Side-chain substitutions in a minibinder against the Lj965 prophage protein

The surface covered by this binder was a set of strands and neighbouring loops on the Lj965 prophage protein from Methanosarcinaceae, rich in arginine and lysine with some acidic residues among them.

Target sequence: MSTLTNEEAKNYCRMEKKYLGNNMFYMPGEVHIPLHSVDRECEFILTVRINRVELTKASFQNRVRKSVVLLRIDLGGRMHRNPNHEDVPCPHIHIYKDGYDARWAYPLPSEFSDPSDAFKTLQEFMDYCNITLKPPIQKGLELY

Starting 64-residue minibinder: MEEELKKLLDSFQRQQGFDHFDDFEDAFKHFAEFLEAHGIDVEKNRELIRRILEEAYQEWLKEQ

Modelled complex:
């Protein structure tokens, strides 16, 4: 059963998204951040995960309809085996494909200029997802 | 319930494969979050959920 058509997924990926909340978020750790389309009719979730021990190990993803992954970048993690049984090394990007959901991974696009820098990559990922009003995400300082 | 959980596990794995998670407990945590988002009472069904996920996780390990 198809979750999204490829055209629906493309439209969601291109759609302008905004963080409309008032919270500050802290890394390392894992947070799930609700986003909205401009007309507020579509809801998205930005998940930001940066490993507390290995700060170059991170994952950033954008979901629609609560659970459907549109895009996910993995940094510093395991190799991914694609449905054709070929292994794709980390870093890589998962892109939604009709009939496969998020099972396909590809080499990281050139828009991601320094995958060893998780915070820079996060900013580039938010741009890649067309998040125009970004949630404030800071490196963890316990005084906040 | 078991058949519903297996269908949901398939959906979960299509979104996030086992290679994405650090270990079984990490996979379980995220599968539990996925299940709650789909209306499953995880605490009520915890042992069944764990068994189903563990069986799939062990099968995946054999294929690596």
């Amino acid at each position: 059963m198809s979750t999204l058509t490829n055209e629906e997924a493309k439209n969601y990926c291109r759609m302008e998204k905004k963080y409309l909340g008032n919270n500050m978020f802290y890394m390392p750790g894992e947070v799930h951040i609700p986003l909205h389309s401009v007309d507020r009719e579509c809801e998205f979730i930005l998940t930001v995960r940066i490993n507390r021990v290995e700060l170059t190990k991170a994952s950033f993803q954008n979901r629609v309809r609560k659970s459907v992954v549109l895009l996910r970048i993995d940094l510093g993690g395991r190799m991914h085996r694609n449905p054709n049984h070929e292994d794709v090394p980390c870093p890589h990007i998962h892109i939604y494909k009709d009939g496969y959901d998020a099972r396909w991974a590809y080499p990281l696009p050139s828009e991601f200029s320094d995958p060893s820098d998780a915070f820079k990559t996060l900013q580039e990922f938010m741009d890649y997802c067309n998040i125009t009003l970004k949630p404030p995400i800071q490196k963890g300082l316990e005084l906040y | 319930m078991e058949e519903e959980l297996k269908k949901l596990l398939d959906s979960f794995q299509r979104q996030q494969g086992f290679d994405h998670f650090d270990d079984f407990e990490d996979a379980f945590k995220h599968f539990a979050e996925f299940l709650e988002a789909h209306g499953i009472d995880v605490e009520k069904n915890r042992e069944l959920i764990r068994r189903i996920l563990e069986e799939a996780y062990q099968e995946w390990l054999k294929e690596q």

All structures and outcomes described here were computed, and none was measured in an experiment. Each mutant was made from the best design so far, called the template. Target residues are marked as such, and all others belong to the binder.

1. E33M replaced a helix 2 glutamate that only grazed target H32. The mutant was expected to be a stronger binder and became the template. M33 packed against target H32, and D19 gained a backbone hydrogen bond to target R78. A flexible, nonpolar side chain probably covered the histidine ring better than a carboxylate did.

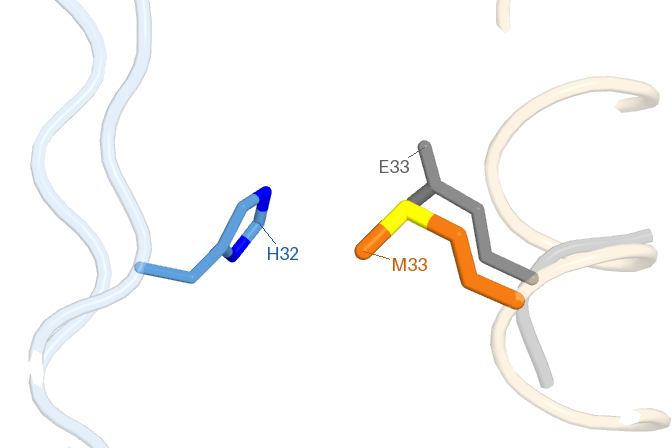
E33M beside target H32, with the old side chain gray, the new one orange and target residues blue. These views use one predicted model apiece and draw its polar contacts as dashes; only those that persist from model to model count as bonds in the text.

2. Q16Y changed a loop glutamine that hydrogen-bonded to target Q61. The prediction was for a weaker binder. Tyrosine kept that bond and added packing against target Q61 and V69, so the contacts did not explain the decline.

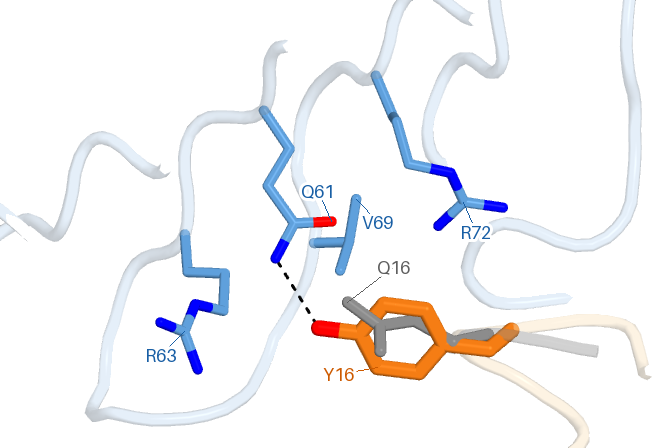
Q16Y with target Q61, R63, V69 and R72.

3. D19G removed the side chain of a loop aspartate that had a hydrogen bond to target H80 and a backbone hydrogen bond to target R78. A far weaker binder was expected. Glycine merely brushed target R78, and F21 and D22 also lost their backbone bonds to it, suggesting that the aspartate had held the whole loop in position.

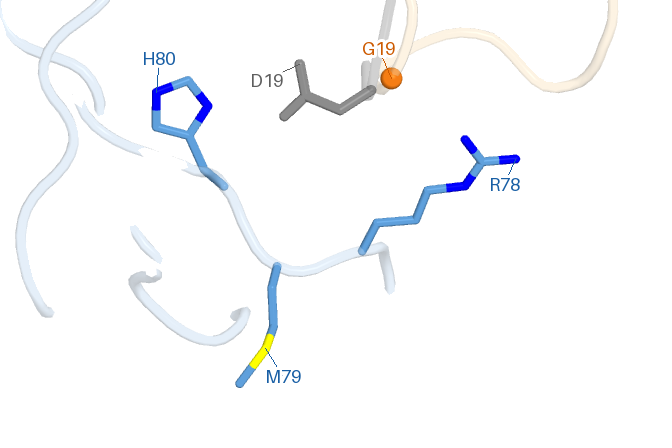
D19G with target R78, M79 and H80.

4. H30R put arginine in place of a helix 2 histidine hydrogen-bonded to target E30. This mutant was expected to be a much weaker binder, and it could not be placed reliably on the target. Although arginine can pair with glutamate, its length and charge may have been a poor fit so near target R49.

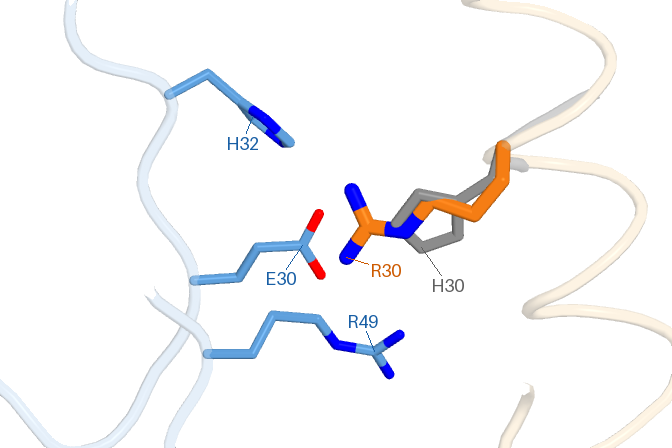
H30R, overlaid on the template's pose, with target E30, H32 and R49.

5. Q15L altered a helix 1 glutamine that hydrogen-bonded to target D101 and the backbone of target V69, lay against target D101 and bonded through its own backbone to target R72. The result was expected to be a far weaker binder. No dependable binding arrangement emerged, plausibly because leucine has similar bulk but cannot make the amide's hydrogen bonds.

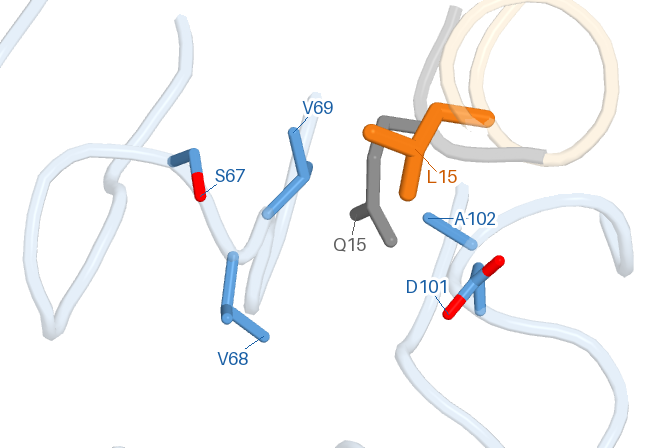
Q15L with target S67, V68, V69, D101 and A102.

6. D19N swapped the aspartate bonded to target H80 and R78 for its neutral amide. It was expected to give a much weaker binder. Asparagine scarcely reached target R78 and M79, the backbone bonds of F21 and D22 to target R78 disappeared, and H20 stopped packing against target R72. With the shape nearly unchanged, the missing negative charge was the likely cause.

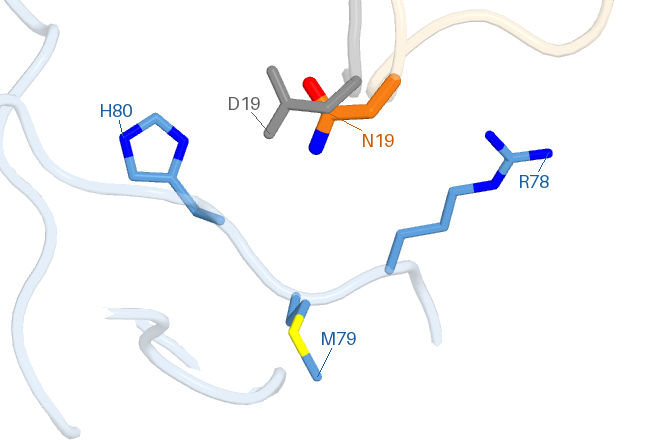
D19N with target R78, M79 and H80.

7. A37I enlarged a helix 2 alanine in marginal contact with target K66. A stronger binder was expected, and the substitution joined E33M in the template. Isoleucine rested against target K66, probably exploiting the nonpolar stretch of the lysine side chain that alanine could hardly reach.

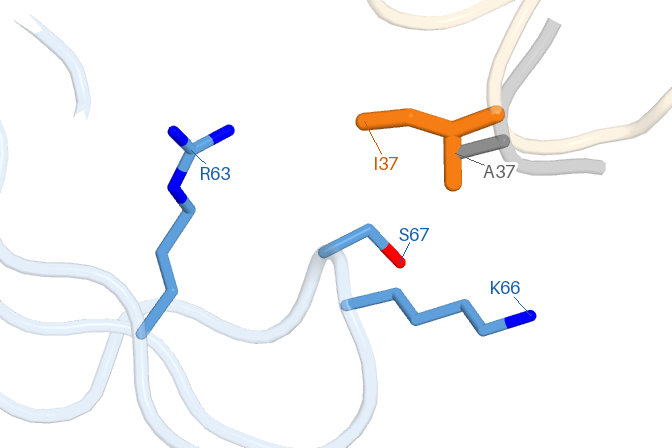
A37I with target R63, K66 and S67.

8. Q16Y was made on the template carrying I37, again replacing the glutamine bonded to target Q61. This time the mutant was expected to bind about as well as the template, which stayed unchanged. Tyrosine retained the bond and lay against target Q61, V69 and R72, but the extra packing brought no evident benefit.

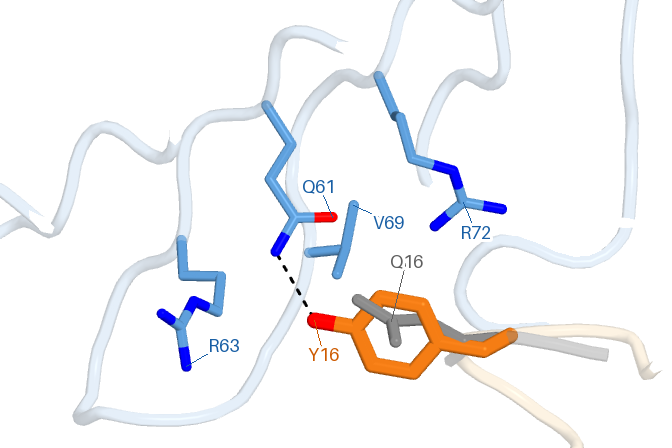
Q16Y in the I37 template, with target Q61, R63, V69 and R72.

9. H20Y replaced a loop histidine that leaned on target R72 and hydrogen-bonded to target D74. The mutant was expected to be a weaker binder. Tyrosine packed against target R49, S59 and R72 but lost the bond to target D74. Elsewhere, H30 gained a hydrogen bond to target R49, while D26 came close to the like-charged target E30. The lost bond and added repulsion may have outweighed the gains.

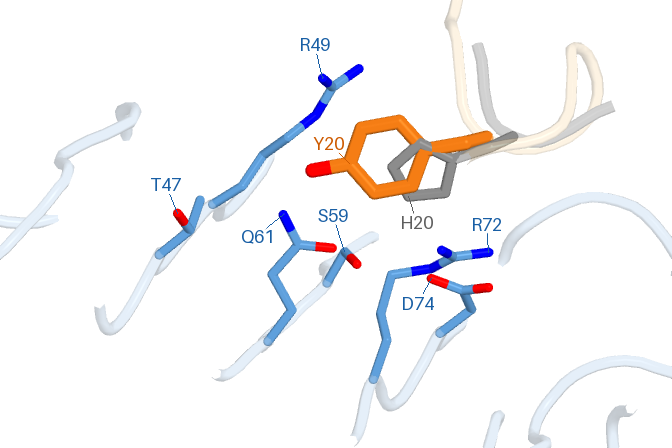
H20Y with target R49, S59, R72 and D74 among the nearby residues.

10. D19E lengthened the acidic side chain that hydrogen-bonded to target H80. The expectation was a weaker binder, though the drop was smaller than with glycine or asparagine. Glutamate kept that bond, but H20 lost its packing on target R72 and D22 its backbone bond to target R78. The charge apparently helped, while the extra methylene may have displaced the loop.

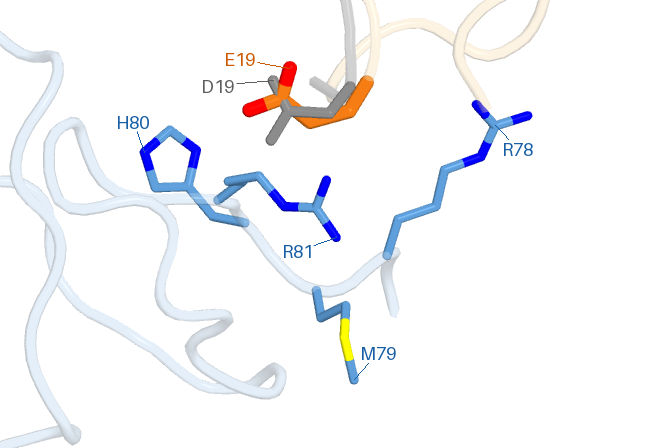
D19E with target R78, M79, H80 and R81.

11. R14Q changed a helix 1 arginine that packed against target D101 and formed a salt bridge with it. The arginine also hydrogen-bonded to the backbones of target G99 and A102 and sat near the positive target R103. A far weaker binder was predicted. The mutant had no well-defined position on the target, suggesting that the salt bridge was worth more than any relief from repulsion.

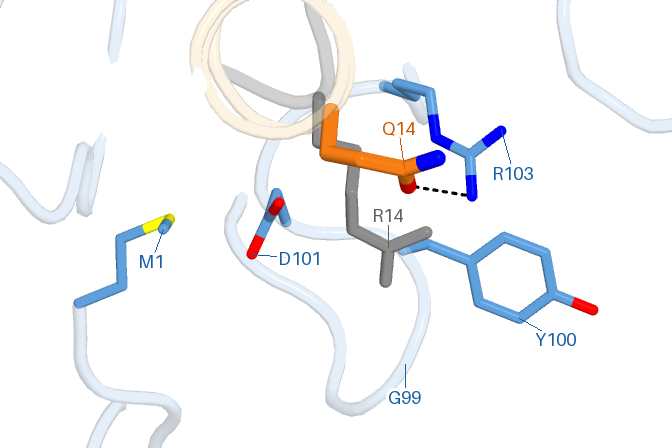
R14Q with target M1, G99, Y100, D101 and R103.

12. Q16W introduced tryptophan where glutamine bonded to target Q61. This was expected to be a weaker binder. The ring packed against target Q61 without the hydrogen bond, while the W16 backbone and H20 bonded to target R72. R14 lost both its bond to target G99 and its closeness to target R103. The bulky ring may have unsettled a compact polar network.

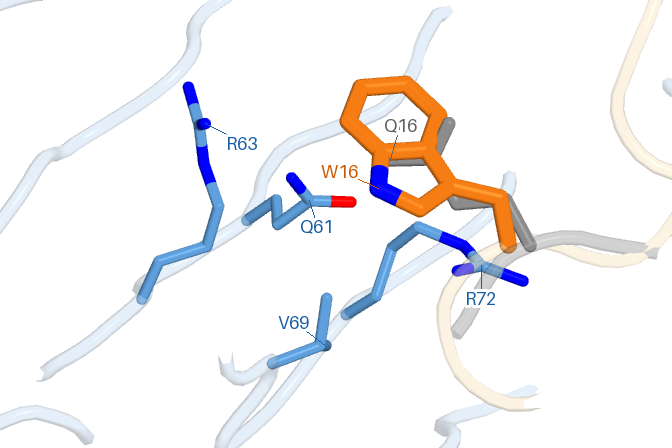
Q16W with target Q61, R63, V69 and R72.

13. H30E exchanged the histidine bonded to target E30 for glutamate. The mutant was expected to be a much weaker binder. The hydrogen bond gave way to neighbouring negative charges, which presumably repelled each other. Together with H30R, this pointed to a preference for a largely neutral hydrogen-bonding side chain.

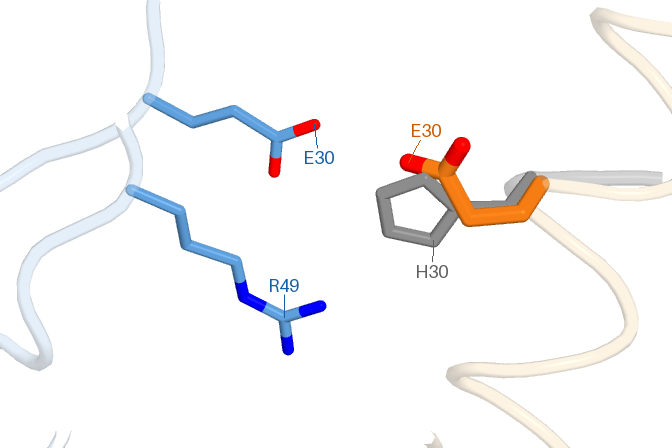
H30E with target E30 and R49.

14. R14D reversed the charge of the arginine paired with target D101. A weaker binder was expected. Aspartate kept the packing on target D101 and the backbone bond to target A102, and it formed a salt bridge with target R103. That new pairing perhaps partly offset the repulsion from target D101, which would explain why it fared better than glutamine.

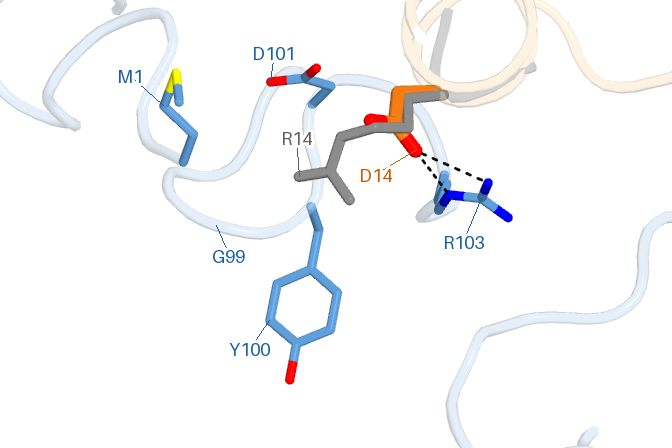
R14D with target M1, G99, Y100, D101 and R103.

15. Q16R placed a positive charge at the glutamine bonded to target Q61. It was expected to make a far weaker binder, and no trustworthy complex was obtained. Repulsion from target R49 and R72 was a plausible reason, since the larger but neutral aromatics had cost less.

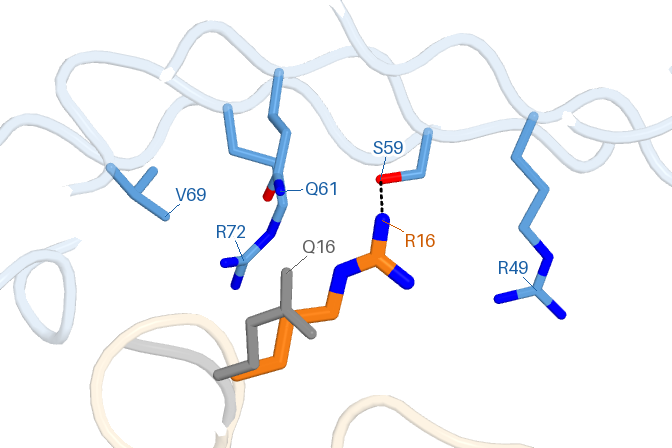
Q16R with target R49, S59, Q61, V69 and R72.

16. R14Y put tyrosine in place of the arginine salt-bridged to target D101. The prediction was a much weaker binder, with its placement on the target left uncertain. Like glutamine, tyrosine could form a salt bridge with neither target D101 nor target R103, consistent with this site needing a charged partner.

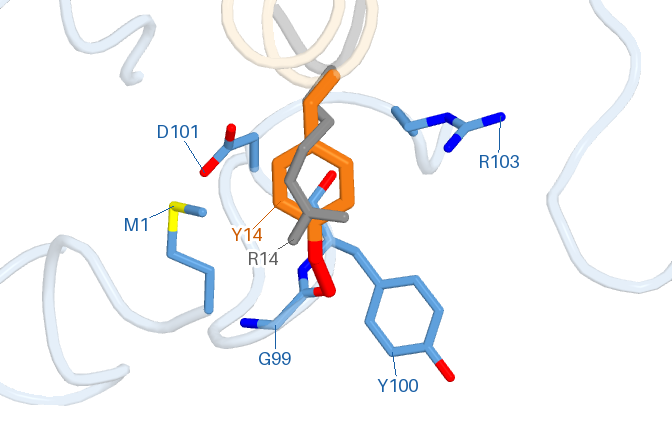
R14Y with target M1, G99, Y100, D101 and R103.

17. S11F replaced a helix 1 serine that had no lasting contact with the target. The mutant was expected to be a stronger binder and became the template. Phenylalanine settled against target T3, and the newly covered surface seemingly outweighed the loss of the bond from R14 to target G99.

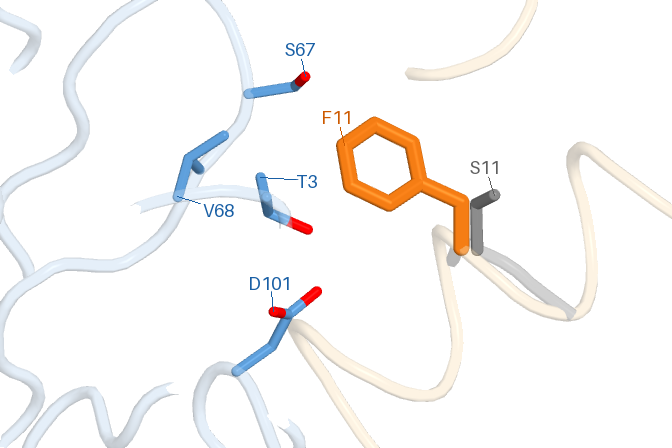
S11F with target T3, S67, V68 and D101.

18. Q15R changed the glutamine that bonded to target V69, R72 and D101. A weaker binder was expected. Arginine kept the backbone bond to target R72, formed a salt bridge with target D101, hydrogen-bonded to target S2 and S67, and packed against target M1, S67, V68 and D101. F34 also reached target M1, and R14 gained a backbone bond to target R103. However, the bond to target V69 vanished and F11 traded target T3 for target M1, changes that may have mattered more than the additions.

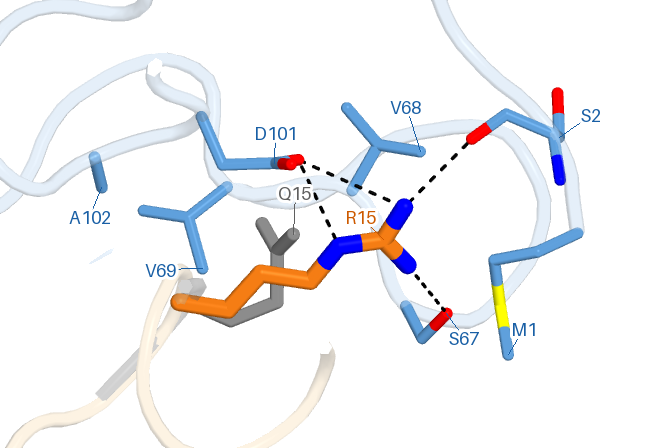
Q15R with target M1, S2, S67, V68, V69, D101 and A102.

The best design was mutant 17, carrying S11F, E33M and A37I. It was expected to be a far stronger binder than the starting design, and its interface was predicted with confidence.

Final sequence: MEEELKKLLDFFQRQQGFDHFDDFEDAFKHFAMFLEIHGIDVEKNRELIRRILEEAYQEWLKEQ

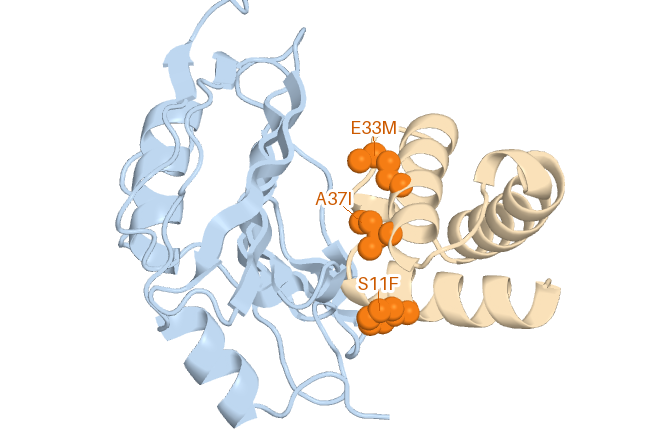
The final complex, with the target pale blue, the binder pale orange and the side chains from S11F, E33M and A37I as orange spheres.

The predictions favored keeping the polar centre intact. That meant R14 and Q15 at target D101, Q16 at target Q61, a short acidic D19 at target H80, and histidines 20 and 30 at target D74 and E30. F21 and D22 held target R78 through backbone bonds, D22 and D26 formed salt bridges with target R49, and F34 and H38 met target S67, although none of these was varied.

The predicted gains came from hydrophobic side chains at positions that had made little contact: F11 on target T3, M33 on target H32 and I37 on target K66. The predictions argued against neutralizing positions 14 or 19, reversing the charge at 14, lengthening 19, adding charge at 15, 16 or 30, and trading an established hydrogen bond for bulk.